# A minibinder for a DUF6916 family protein

The target is a DUF6916 family protein from *Terasakiella pusilla*.

Target sequence: MSEKLLVLEDFQDKVQHPFVLELDEETQITFTLTDCISTTVQEFPDRKRDPFHLIFTAPKTLRIPQGTYPLTHDTLGQNLLFLVPVGEKDDTIIYQVIFS

Starting binder: SDEFSFISEEYLKRALEDFDRYYEELREFVRRNGLDEESESVRELFDNIRSAYRIYEEVYEERQEEEQ

All structures and binding outcomes described here come from computation, and none has been measured.

## The helices against the target's strands

The first design makes the edit Y56W in the binder's second helix, and predicted affinity decreases sharply. The tyrosine rests against target V84, Q96 and I98 and hydrogen bonds to Q96. Tryptophan keeps V84 and a hydrogen bond to Q96, but trades the packing against Q96 and I98 for F82. The larger ring probably fits this site less well.

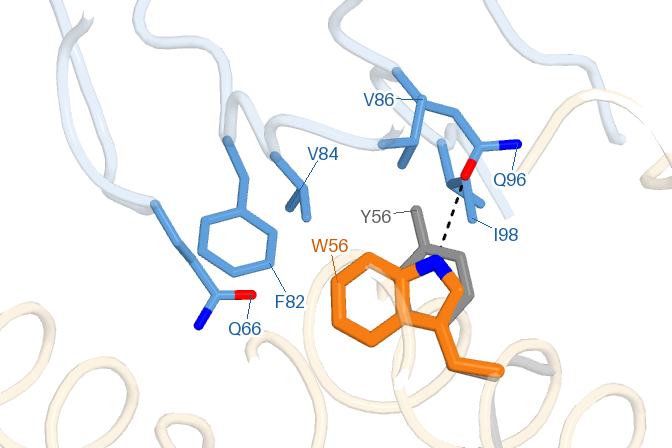
Y56W near target F82, V84, Q96 and I98, with the old side chain in gray, the new one in orange and target residues in blue. These views use one predicted model apiece and draw its polar contacts as dashes; the description keeps to bonds found in a majority of the models.

With A52F, one turn back along that helix, the modelled interface deteriorates badly. Alanine lies against target F82 and I98, and phenylalanine adds V84 and V97. Elsewhere, however, binder L26, F29 and E44 lose their packing against target T68, L80 and R49, respectively. The ring may act as a wedge, gaining local contact while unseating the helices.

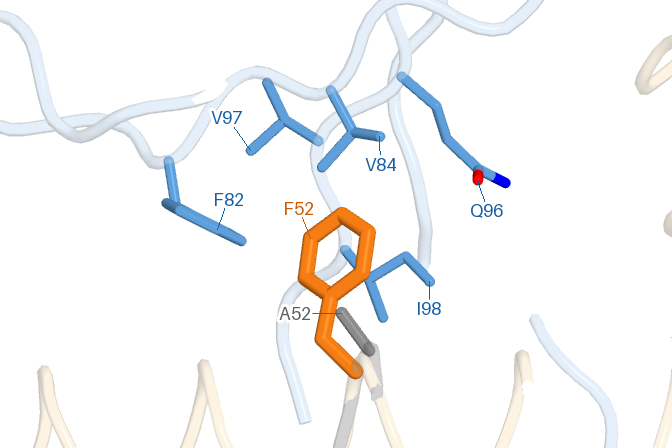
A52F with target F82, V84, V97 and I98.

Y11V, in the first helix, ranks far worse than the incumbent, which is still the starting design. Tyrosine covers the target strand from P85 to E88 and hydrogen bonds to E88. Valine reaches only V86, and the backbone hydrogen bond between binder S8 and target V86 also disappears. A short, branched side chain seems unable to replace a broad ring here.

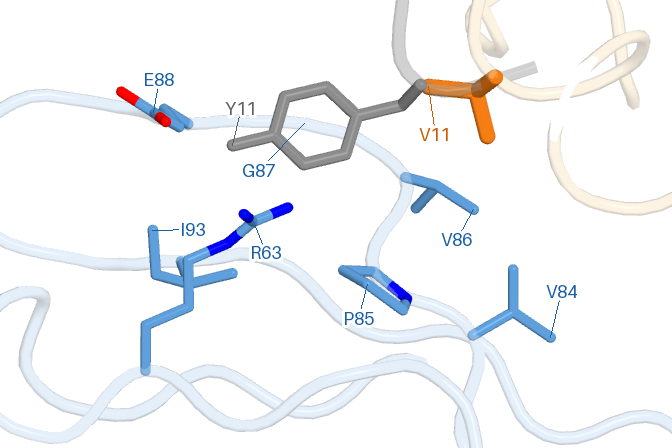
Y11V beside target P85, V86, G87 and E88.

The predicted effect of Y56F is strongly negative. The variant cannot be placed on the target with confidence, so its contacts are unknown. Phenylalanine lacks only the hydroxyl with which tyrosine bonds to target Q96. Taken with Y56W, this suggests that the site needs both the shape of tyrosine and its polar tip.

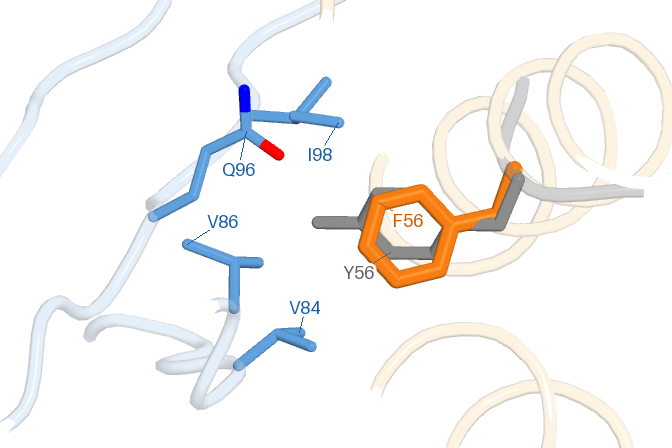
Y56F, laid onto the earlier design's pose, with target V84, Q96 and I98.

## The N-terminal loop and the interface rim

D47S, in the second helix, leaves predicted affinity essentially unchanged. Both aspartate and serine only graze target S100, which probably explains why the charge can go. New contacts appear elsewhere, from binder F19 to target F82 and binder L45 to target T68, without a net gain. The incumbent stays.

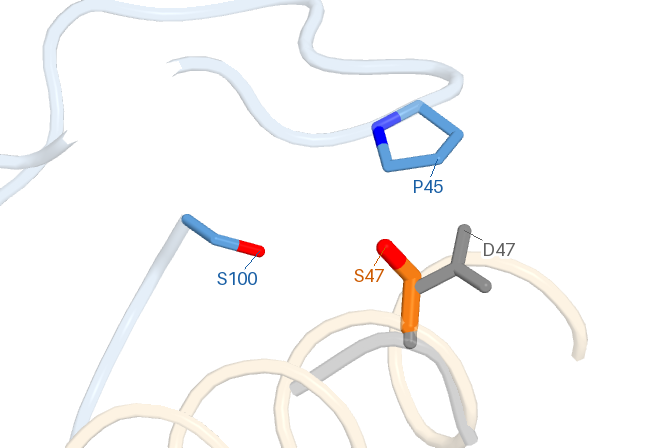
D47S near target P45 and S100.

Predicted affinity is lower with I7V, in the binder's N-terminal loop. Isoleucine and valine both lean on target V86, and no other contact changes. Valine is one carbon smaller, but the contacts do not explain the loss.

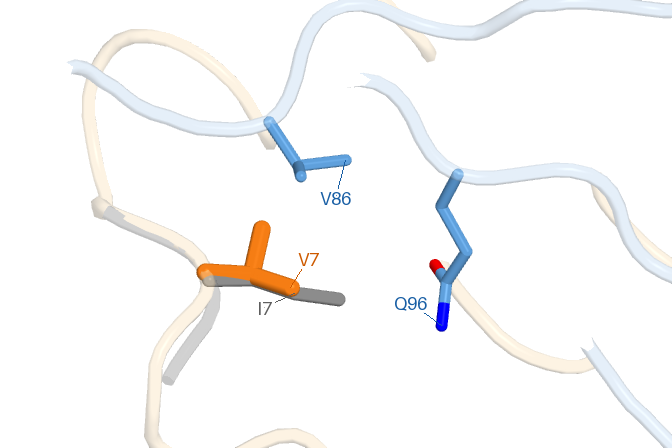
I7V with target V86 and Q96.

The next design, F29W in the first helix, ranks about level with the incumbent and is not kept. Phenylalanine touches target L80, whereas tryptophan finds no stable partner. Binder L45 gains target T68, while binder Y22 loses target Q66. The contact between binder F29 and target L80 appears dispensable.

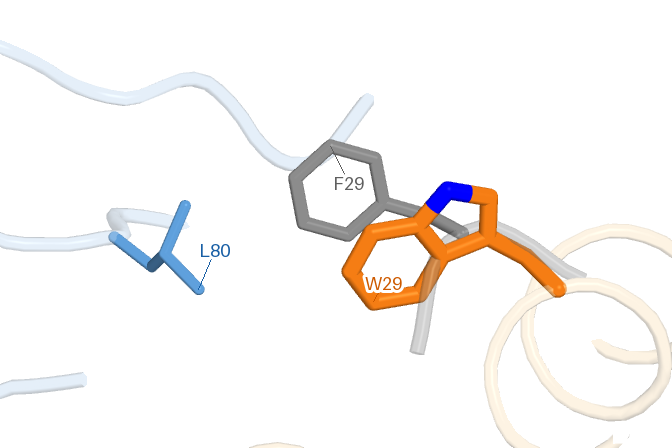
F29W next to target L80.

Back in the loop, E3Y makes the modelled interface deteriorate. Glutamate lies along target T39 and T40 and hydrogen bonds to both the backbone and the side chain of T40. Tyrosine moves over to target I37 and H53. The new packing apparently does not make up for the lost polar attachment.

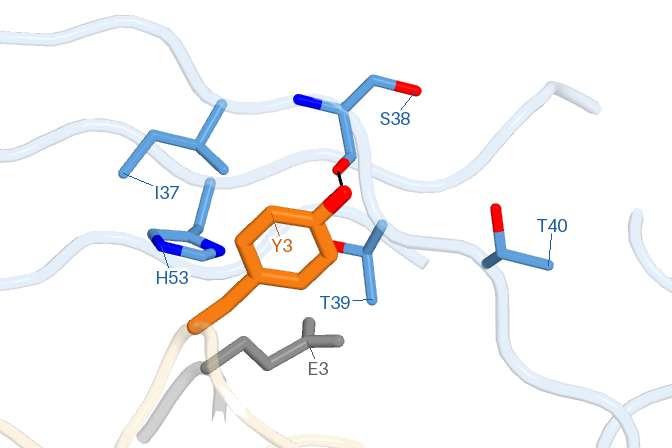
E3Y among target I37, T39, T40 and H53.

F6L has a negative predicted effect. The phenylalanine in the loop covers target I55 and V86, which leucine hardly reaches. Binder E3 also loses its hydrogen bond to the target T40 side chain, though binder Y22 gains one to the backbone of target Q66. Hydrophobicity alone seems insufficient at position 6 without the ring's reach.

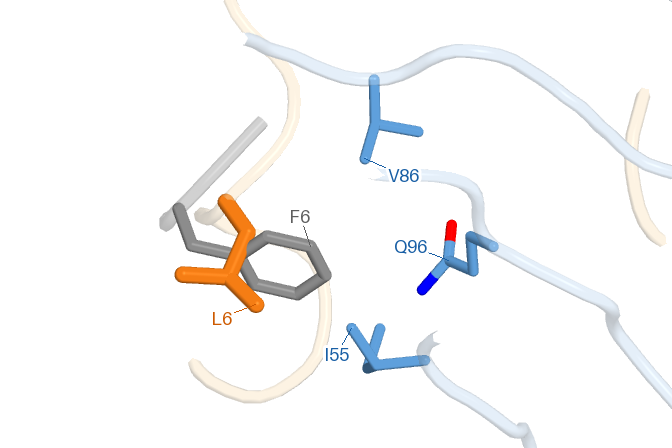
F6L with target I55, V86 and Q96.

Shortening an acid in the second helix, E40D, makes no appreciable difference to predicted affinity. Glutamate both packs against target K48 and forms a salt bridge with it. Aspartate keeps only the salt bridge, so the extra length seems unimportant. The edit is not carried forward.

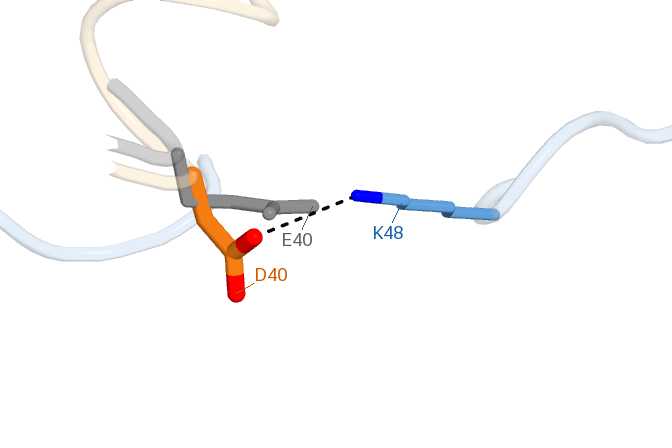
E40D facing target K48.

With E3L, predicted affinity is much lower. Leucine still touches target T39, but its hydrocarbon side chain cannot replace the glutamate's hydrogen bonding to T40. Both substitutions at position 3 lose that attachment and rank worse, which suggests that this part of the target prefers an acceptor such as a carboxylate.

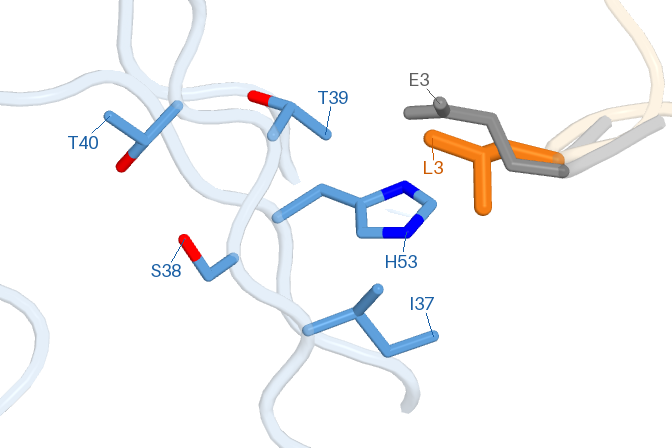
E3L with target S38, T39, T40 and H53.

The predicted effect of I7T is neutral, and the incumbent stands. In place of isoleucine's packing against target V86, threonine makes a backbone-to-backbone hydrogen bond with V86 and touches G87. The loop shifts, with binder F6 leaving target I55 and binder E3 losing target T39 and the bond to the T40 side chain. Threonine is about the size of valine, so the new backbone bond may supply compensation that I7V lacks.

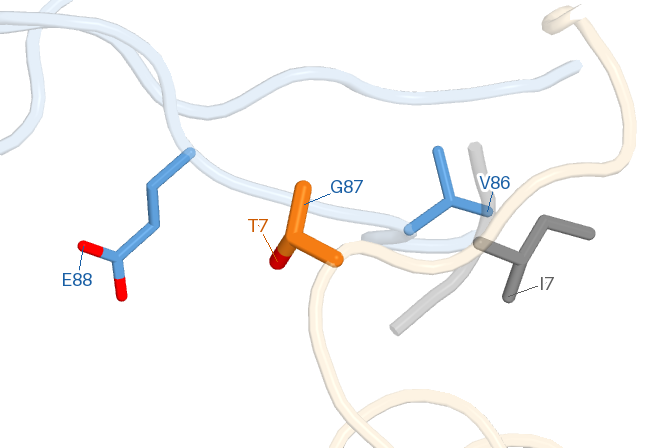
I7T, with the old binder laid onto the new pose, beside target V86, G87 and E88.

F4Q, also in the loop, ranks about the same as the incumbent and is set aside. Phenylalanine sits against target T39 and H53, while glutamine instead hydrogen bonds to target Q96. This looks like an even exchange of packing for a polar contact.

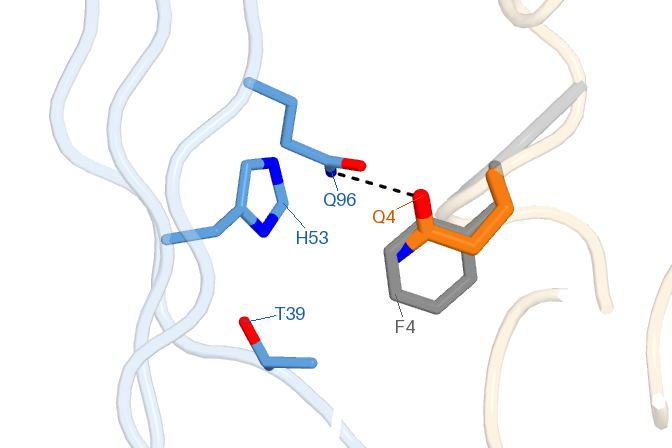
F4Q with target T39, H53 and Q96.

## Around target F82 and the P85–E88 strand

With Y22N, in the first helix, predicted affinity increases greatly. Tyrosine lies over target Q66, G67 and F82 without hydrogen bonding to them. Asparagine still touches Q66 and F82, and its amide bonds to both the backbone and the side chain of Q66. Binder F19 also settles against target F82, although binder S8 loses its backbone bond to target V86. A compact amide probably matches the polar groups of Q66 better than a bulky ring does. This design becomes the incumbent.

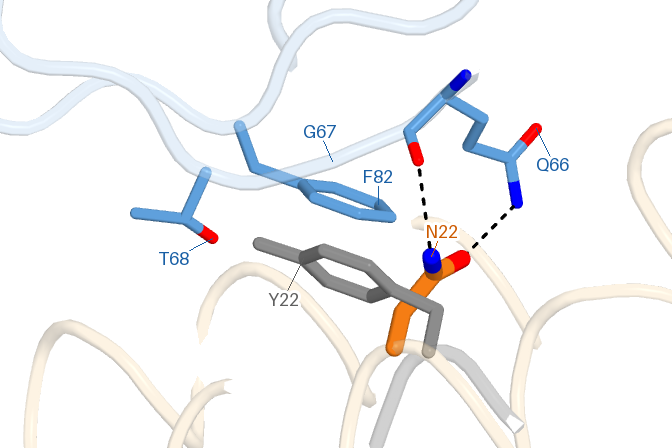
Y22N with target Q66, G67, T68 and F82.

Adding N48Q, in the second helix, improves the modelled interface further. In the incumbent, asparagine touches target F99 and hydrogen bonds to target R49 and the backbone of S100. Glutamine keeps F99, adds packing against target F82 and bonds instead to the backbone of target L80 and F82. The extra methylene probably lets the amide reach this strand, whose backbone offers well-fixed partners. Binder S51 loses its bond to target S100 and binder Y56 its packing against target Q96, but the gain outweighs these losses and the edit is kept.

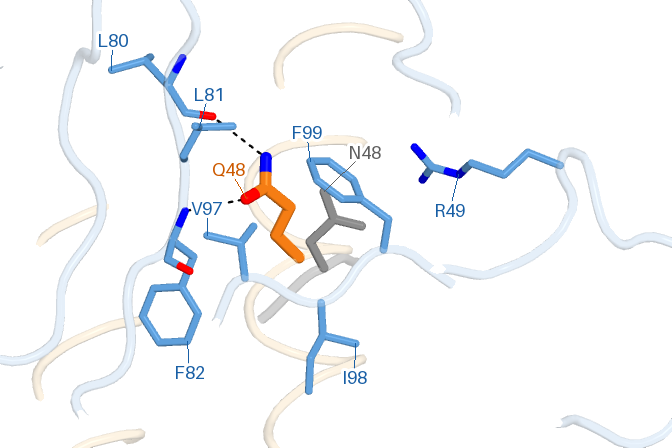
N48Q with target R49, L80, F82 and F99.

Y11F, made on the incumbent carrying Y22N and N48Q, leaves predicted affinity about where it is and is not adopted. Tyrosine now hydrogen bonds to target R63 as well as E88. Phenylalanine gives up those bonds but still covers target P85 through E88. Read alongside Y11V, this points to the ring as the useful part of the binder's Y11.

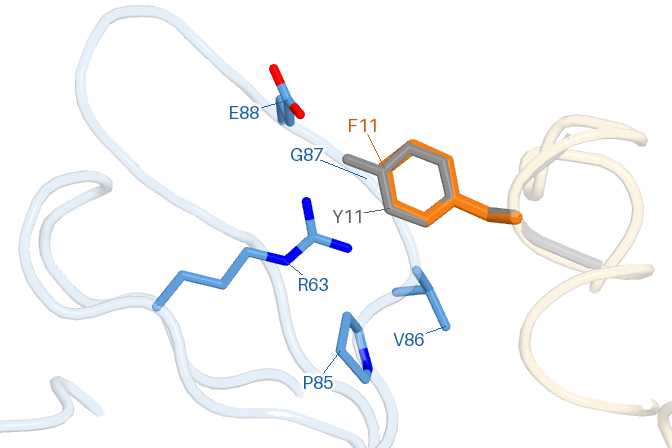
Y11F with target R63, P85, V86, G87 and E88.

## The interface as a whole

The best design carries Y22N and N48Q. It ranks far better than the start, and its interface is predicted with confidence.

Final binder: SDEFSFISEEYLKRALEDFDRNYEELREFVRRNGLDEESESVRELFDQIRSAYRIYEEVYEERQEEEQ

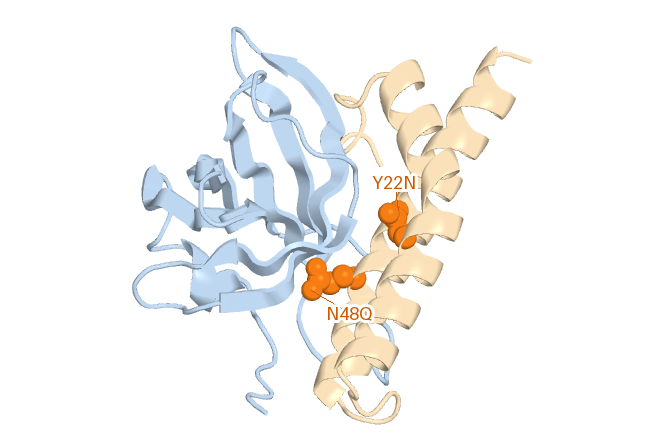
The whole final complex, with the target in pale blue, the binder in pale orange and the side chains that differ from the start as orange spheres.

The predictions favor a binder that covers the hydrophobic strand surface of target F82, V84, V86 and I98 while hydrogen bonding to the polar groups around it. The gains come from amides: asparagine at binder position 22 for target Q66, and glutamine at position 48 for the backbone of target L80 and F82.

Among the other binder positions, the predictions favor tyrosine at 56, bonded to target Q96, and a small side chain at 52. They favor an aromatic ring at 11, with or without a hydroxyl, phenylalanine at 6, and glutamate at 3 facing target T40. Position 7 accepts isoleucine or threonine, and positions 4, 29, 40 and 47 tolerate the single substitutions tried.

The changes to avoid, by these predictions, are added bulk at 52, tryptophan or phenylalanine at 56, smaller aliphatic side chains at 6, 7 and 11, and leucine or tyrosine at 3.